Mutating a nanobody against ribosomal protein uS15

Our target is small ribosomal subunit protein uS15, with this sequence: MPITKEEKQKVIQEFARFPGDTGSTEVQVALLTLRINRLSEHLKVHKKDHHSHRGLLMMVGQRRRLLRYLQREDPERYRALIEKLGIRG

Our starting binder is this nanobody, numbered straight along the chain: QVQLQESGGGLVEAGGSLRLSCLGSGLSSRIGSAGWFRQAPGKEREFVASISYFGDITNYADSVKGRFTISRDNAKNTVYLQMSSLKPEDTAVYYCAGDFPSSPVVWGQGTQVTVSS

Computed backbone of the complex, before any changes:
């Protein structure tokens, strides 16, 4: 299931640092988390979809890099973000 | 304390161009995600453009797409707005906003852009 424009906009509005912000670390991590969760549910049903599994691993790696950057630069924002998204702390 | 300072505003004829700059300063003053906003007299402040820290993600208001370009030079801690094909309705005070580590979002004081017909 592709992610809709409305789903993306809702996530952007929730995580934006200022009105119109589509590129802050929080927004990028939140959008990746939406995509990761959607693809992970897909792969529970389609266990032999190796192309999608590779895509999942790439997105998880990209999210990890962004989280490491945020943790280094602003640990308080990092903790708030991982708590809000319910991901590893 | 971190600060943002806009510059480059002025009076320009319709169809002309201006380049606005937004310089980050202060201790630990690296601008993160940033944006440009504008406010005409009697109107609400409106979004113009935004840019990610790495510069790879940009966003524009529909009213400025194709005419304005946001960019940044992190070595100079500066965000830019290149404005082209200016129209009288672009007349406004232009504000820069940016996030900083361990700080709330910061706004500059604004720079006036006036486009004459």
């Amino acid at each position: 299931m592709p992610i809709t424009k409305e789903e993306k906009q809702k996530v952007i509005q929730e995580f934006a640092r200022f009105p119109g912000d589509t590129g802050s670390t929080e927004v990028q991590v939140a959008l990746l988390t939406l995509r990761i969760n959607r693809l992970s549910e897909h792969l529970k049903v389609h266990k032999k979809d190796h192309h999608s599994h590779r895509g999942l691993l790439m997105m998880v790696g990209q999210r990890r890099r962004l989280l490491r950057y945020l943790q280094r630069e602003d640990p308080e924002r990092y903790r708030a973000l991982i708590e809000k998204l319910g991901i590893r702390g | 304390q971190v600060q943002l300072q806009e510059s480059g505003g002025g009076l320009v004829e319709a169809g002309g161009s201006l380049r606005l700059s937004c310089l980050g300063s202060g201790l630990s003053s690296r601008i993160g995600s940033a944006g440009w906003f504008r406010q005409a007299p009697g109107k609400e402040r409106e979004f113009v453009a935004s840019i990610s820290y790495f510069g790879d993600i940009t966003n524009y208001a529909d009213s400025v797409k194709g005419r304005f370009t946001i960019s940044r030079d992190n070595a100079k801690n500066t965000v830019y707005l290149q404005m082209s094909s200016l129209k009288p309705e672009d007349t406004a005070v232009y504000y820069c906003a940016g996030d900083f580590p361990s700080s709330p979002v910061v706004w500059g004081q604004g720079t006036q852009v006036t486009v004459s017909s």

Every structure and every change in binding here comes from a computer model judging predicted interfaces, and none is measured.

We begin with N59->H + D99->Y, which renders the binder less potent in the prediction. In the starting design, N59 in CDR2 hydrogen bonds to the backbone of target G20 and rests against T22, while D99 in CDR3 forms salt bridges with target R17 and R77. The mutant cannot be placed reliably. Removing a negative charge from between arginines is a plausible cause, though either mutation could be responsible.

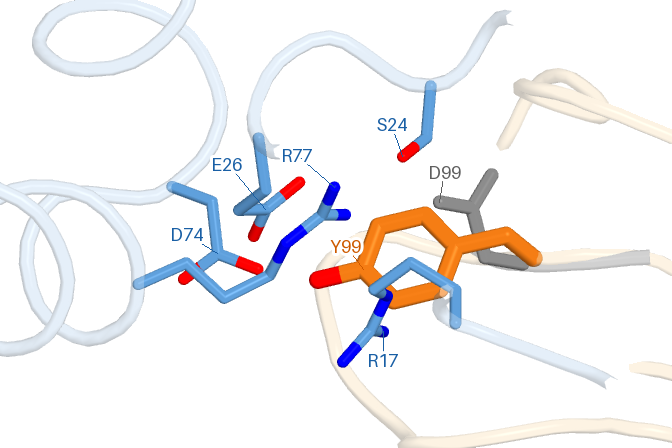
D99->Y is overlaid on the earlier pose, with the old side chain gray, the new one orange, and target residues including R17 and R77 blue. These views use one predicted model apiece and draw its polar contacts as dashes; a bond that most other predictions lack is treated as absent in the text.

With S50->T, the modelled association seems to deteriorate. S50, in CDR2, lies against target F18 and hydrogen bonds to the backbone of G20. Threonine keeps the hydroxyl and adds just a methyl group, yet no dependable pose emerges, which suggests a closely fitted spot.

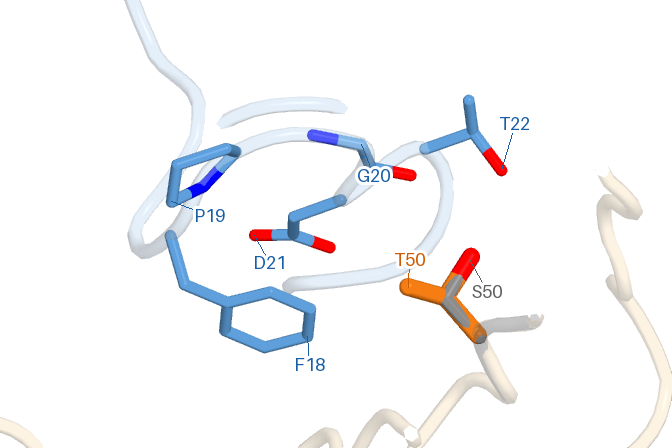
S50->T is overlaid on the earlier pose, beside target F18, G20 and T22.

S33->N + P101->K + S102->G is predicted to be detrimental to binding. S33, in CDR1, hydrogen bonds to target D21 and touches S24. In CDR3, P101 only grazes target E73 and D74, and the backbone of S102 bonds to target D74. The mutant's placement is too uncertain to say which change does the harm.

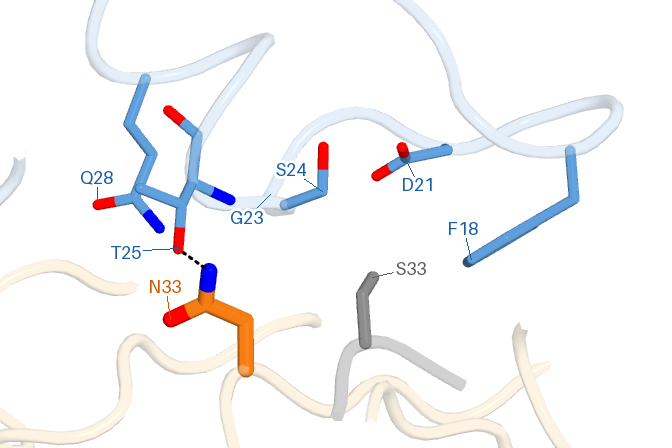
S33->N is shown with target F18, D21 and S24.

With N59->S + D99->G applied, binding is expected to be reduced, and again there is no trustworthy pose. Serine may be too short to reach target G20, and glycine has nothing to offer target R17 and R77. The starting design remains the running best.

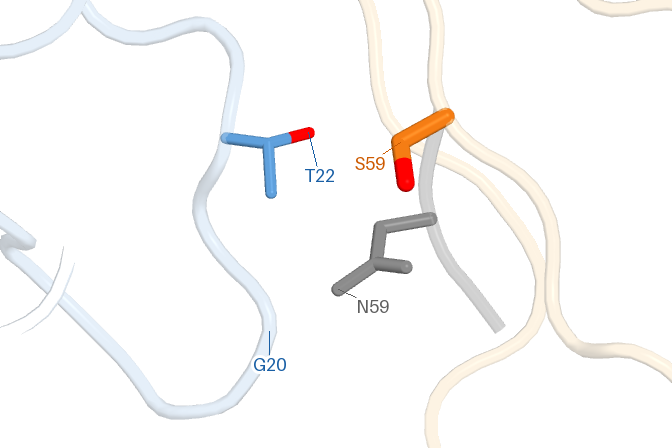
N59->S is shown with target G20 and T22.

The computed binding verdict on S33->A + P101->Y + S102->R is an improvement. Binder A33 gives up the hydrogen bond to target D21 and nestles against F18 and S24. Where proline hardly reached, binder Y101 hydrogen bonds to target T25 and Y69 and packs against Y69, L70, E73, D74 and R77. Binder R102 keeps the backbone bond to target D74 and adds a bond to the backbone of E73. Nearby, target R17 loses its bond to the binder's S103 backbone but gains packing from D99. Filling that largely helical patch with a ring looks like the main gain, although the mutations are not tested separately. We carry all three forward.

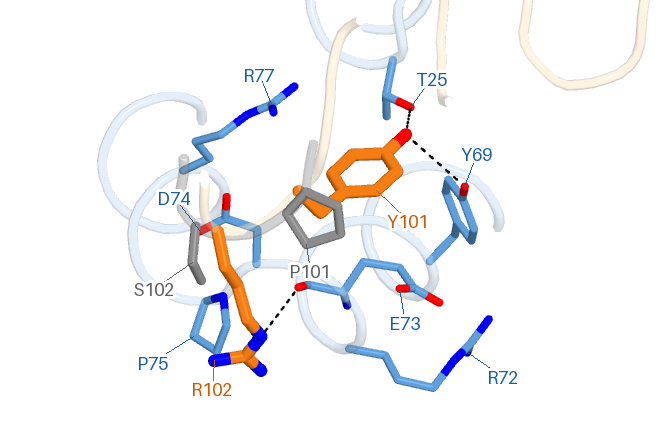
P101->Y + S102->R is shown with target T25, Y69, E73, D74 and R77.

Against the running best, the S52->D mutant loses on predicted affinity. S52, in CDR2, sits snugly on target G23, whereas aspartate only brushes G23, Q28 and L66. Binder S50 also loses its hold on target F18 and G20, and binder I57 leaves G23. A larger, charged group seems to fit poorly this close to the target's loop.

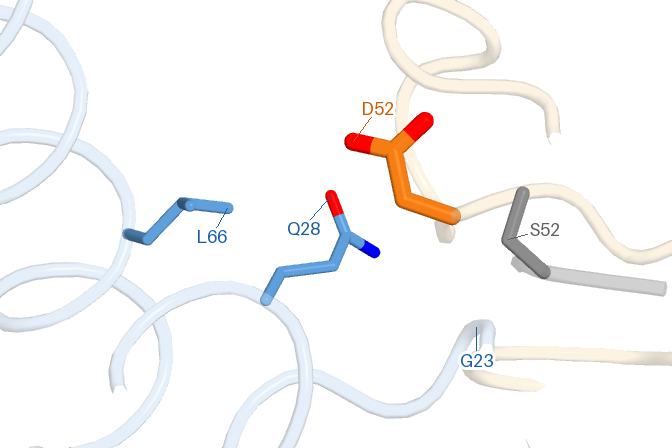
S52->D is shown with target G23, Q28 and L66.

A34->E + S50->T + Y53->I makes for a less potent binder in the model. In CDR1, A34 scarcely reaches target F18, and glutamate finds no lasting partner. In CDR2, I53 packs against target L66 and Y69, where tyrosine only skimmed Y69, but T50 trades target F18 and G20 for T22 and G23. Binder framework residues F37 and F47 let go of target P19 and G20, and binder R30 loses a salt bridge to target E73. New contacts along the target's helix apparently cannot repay those losses.

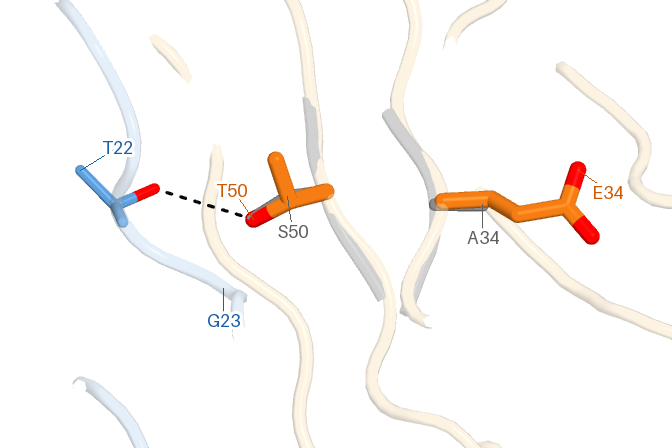
S50->T + A34->E is shown with target T22 and G23, the old binder overlaid on the new pose.

With Y101->K + R102->S, the predicted association deteriorates sharply, and no convincing pose is found. The mutations remove the binder's ring from target Y69 and L70 and its arginine from beside target E73. A flexible, charged lysine is probably a poor substitute for a broad ring, especially near target R77.

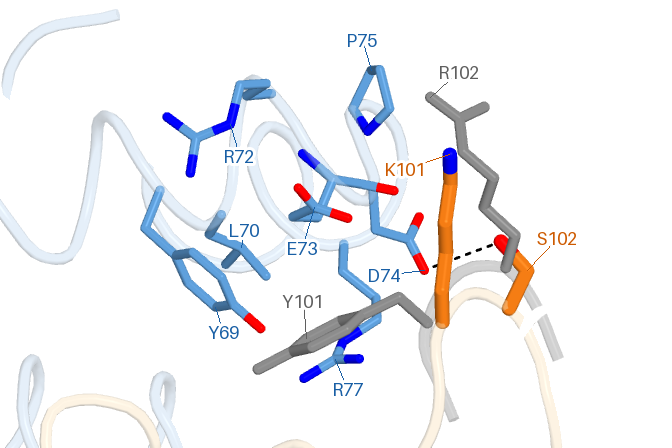
Y101->K + R102->S is shown with target Y69, L70, E73 and R77.

S103->Y is predicted to be beneficial for binding, relative to the running best. This CDR3 position makes only glancing contact with target R17, as serine or as tyrosine, so the contacts do not explain the gain. Y103 joins the running best.

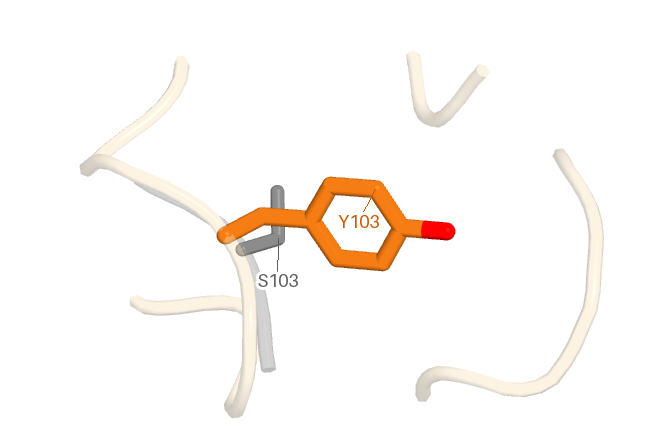
S103->Y is shown with no target residue close enough to draw.

With G35->K + Y101->F applied, computed binding is greatly reduced, and the nanobody adopts a different pose. G35, in CDR1, lies just within reach of target F18, while lysine makes no stable contact. Binder F101 lacks the hydroxyl for bonding to target T25 and Y69, and turns up against target F15, E26, A80 and K84. The missing hydroxyl may matter, or lysine may simply not fit the original arrangement.

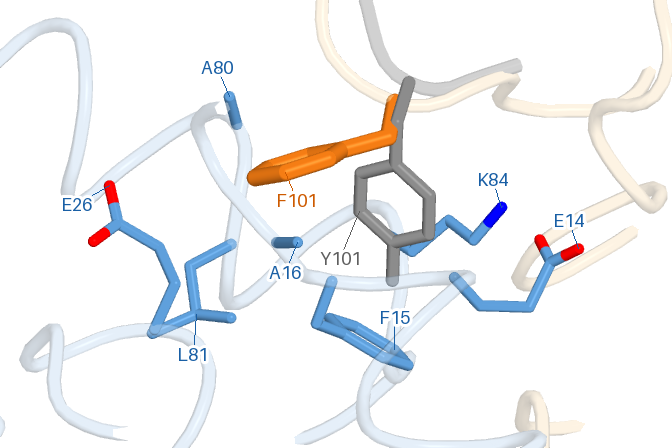
Y101->F is shown with target F15, E26, A80 and K84, the old binder overlaid on the new pose.

For G35->W + I57->T + R102->H, the predicted verdict is much weaker binding. Binder W35 gains packing on target F18, G23 and S24 and a hydrogen bond to D21. In CDR2, T57 keeps target Q28 but loses G23, and binder H102 drops the backbone bond to target D74. The pose shifts, separating binder A33, F37 and F47 from target F18, P19 and G20, respectively. The tryptophan may act as a wedge, making its own contacts at its neighbours' expense.

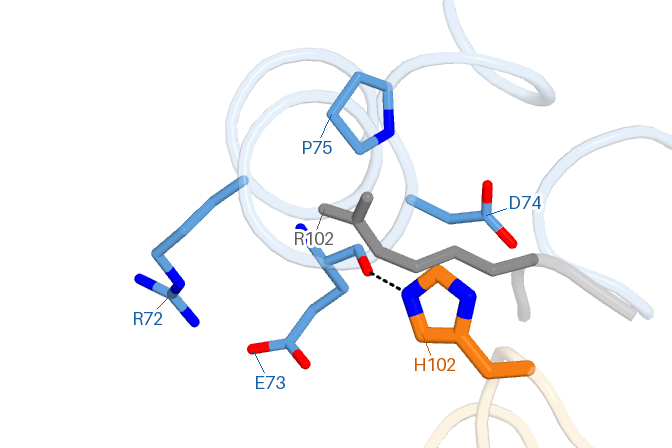
R102->H is shown with target R72, E73, D74 and P75.

Against the running best, A33->D + F54->L + Y101->R loses heavily on modelled affinity. Binder A33 had been touching target F18 and S24, and both F54, in CDR2, and Y101 had been leaning on target Y69. With no reliable new pose, we can only infer that adding charges and removing rings suits these surfaces badly.

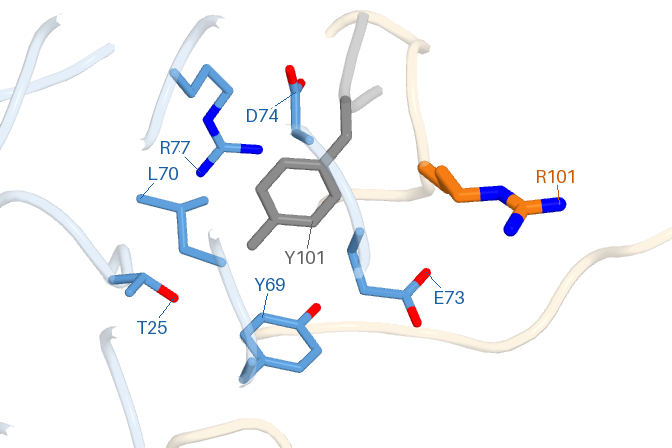
Y101->R is shown with target T25, Y69, L70 and R77.

Y53->N + Y101->W renders the binder more potent, by prediction. Binder N53 replaces packing on target Y69 with a hydrogen bond to it. Binder W101 gives up tyrosine's hydrogen bonds but still covers target Y69, L70, E73 and R77. Alongside it, the backbone of binder F100 now bonds to target R77, and binder R102 settles against target P75. So the hydroxyl at 101 is dispensable here, and the broader ring may seat CDR3 better, though N53 could share the credit. We keep both mutations.

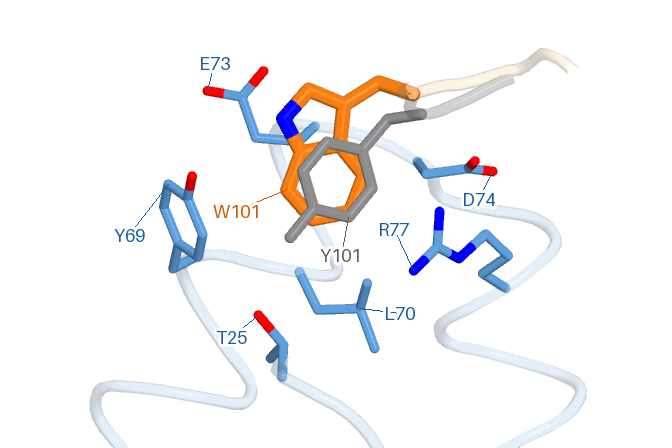
Y101->W is shown with target Y69, L70, E73 and R77.

With S50->N, the modelled association seems to deteriorate severely. Asparagine still bonds to the backbone of target G20 and adds a bond to T22, but no longer packs on F18. Meanwhile binder N59 loses its own contacts with target G20 and T22, and binder I57 comes off G23. The longer side chain appears to displace a useful neighbour.

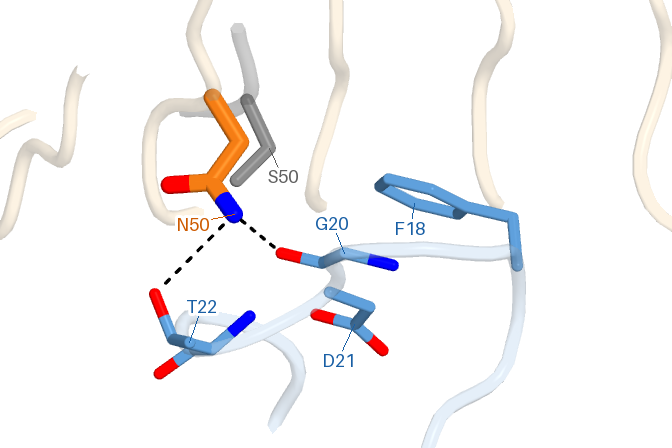
S50->N is shown with target F18, G20, D21 and T22.

A34->G + I57->K + N59->H is expected to be strongly detrimental to binding. Binder position 34 stays marginal to target F18. Binder K57 merely grazes target Q28, where isoleucine packed on G23 and Q28, and binder H59 keeps target T22 but loses the bond to G20. Binder S50 also slips off target F18, and N53 loses its bond to target Y69, so CDR2 seems to loosen as a whole.

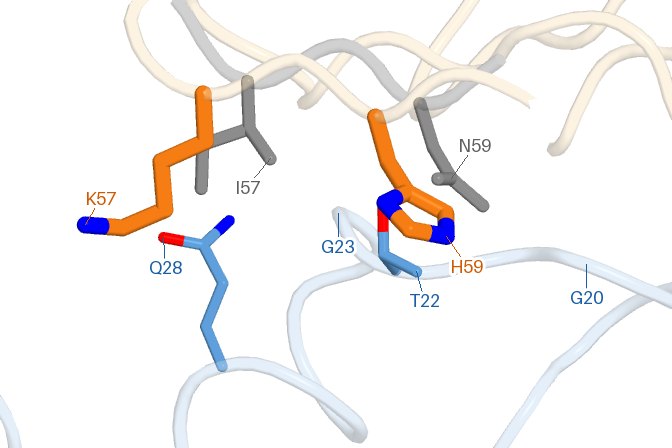
I57->K + N59->H is shown with target G20, T22, G23 and Q28.

With F54->K + I57->S applied, predicted binding falls steeply. Binder K54 has no consistent partner where phenylalanine met target Y69, and binder S57 exchanges packing on target G23 and Q28 for a faint touch on T22. The bond from binder N59 to target G20 goes too, as does packing by binder S50 and R102 on target F18 and P75. The hydrophobic side chains probably help brace the wider interface.

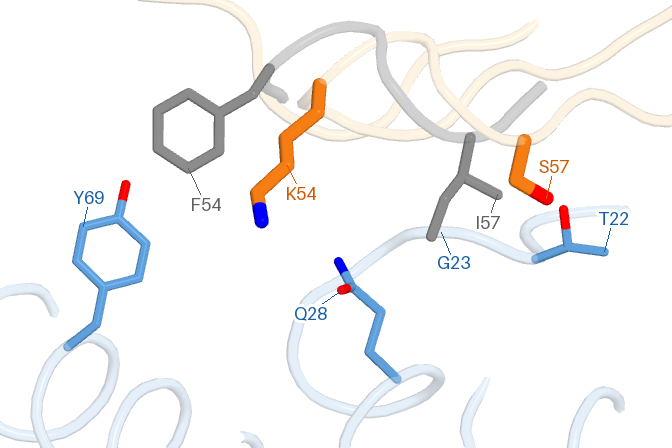
I57->S + F54->K is shown with target T22, G23, Q28 and Y69.

The computed verdict on G35->I + S50->G is that binding worsens. Binder I35 now presses on target F18 and G20, but G50 loses serine's packing and hydrogen bond there, and binder A33 and F37 both leave F18. Gains elsewhere, including a salt bridge from binder R30 to target E73, apparently fall short of compensating. We keep neither mutation.

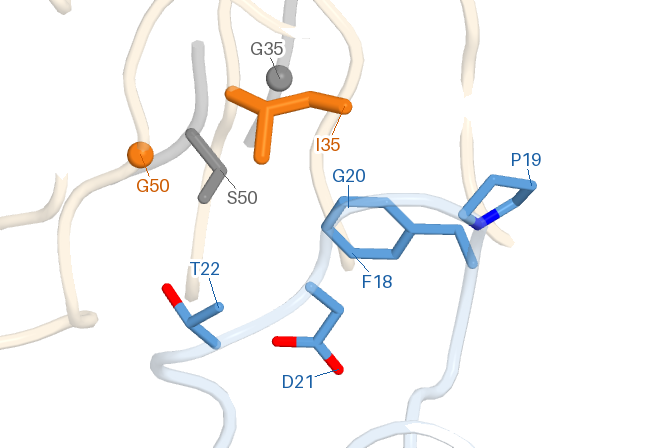
G35->I + S50->G is shown with target F18, P19 and G20.

The best design overall therefore carries S33->A + Y53->N + P101->W + S102->R + S103->Y. It is predicted to bind far better than the starting design, with moderate confidence in its modelled interface.

Here is its sequence: QVQLQESGGGLVEAGGSLRLSCLGSGLSSRIGAAGWFRQAPGKEREFVASISNFGDITNYADSVKGRFTISRDNAKNTVYLQMSSLKPEDTAVYYCAGDFWRYPVVWGQGTQVTVSS

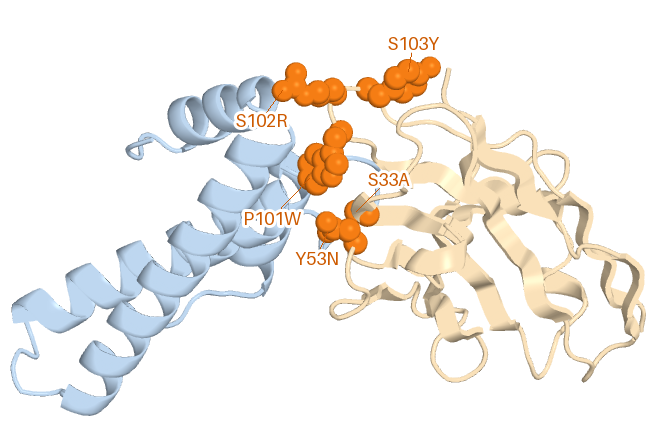
The whole final complex has the target in pale blue, the binder in pale orange, and side chains that differ from the start as orange spheres.

So what does this target want? On the patch formed by target Y69, L70, E73 and R77, the predictions favor a large aromatic at binder position 101, tryptophan or tyrosine, although each arrives with other mutations. Around it, the favored binder has D99 pairing with target R17 and R77, R102 holding target E73 through P75, and N53 and F54 offering a hydrogen bond and a ring to target Y69. Tyrosine at binder position 103 helps for reasons that remain unclear.

Along the target's loop from F18 to S24, the predictions favor a close fit: small binder residues at A33, G35, S50 and S52, hydrophobic support from F37, F47 and I57, and hydrogen bonds from S50 and N59 to the backbone of target G20. The clearest things to avoid, each tested alone, are threonine or asparagine at binder position 50 and aspartate at 52. The combined mutants also argue against bulk at 35, positive charge at 101, polar replacements at 54 and 57, and giving up N59 or D99. Along this loop, a new contact tends to come with weaker predicted binding when it displaces those already there.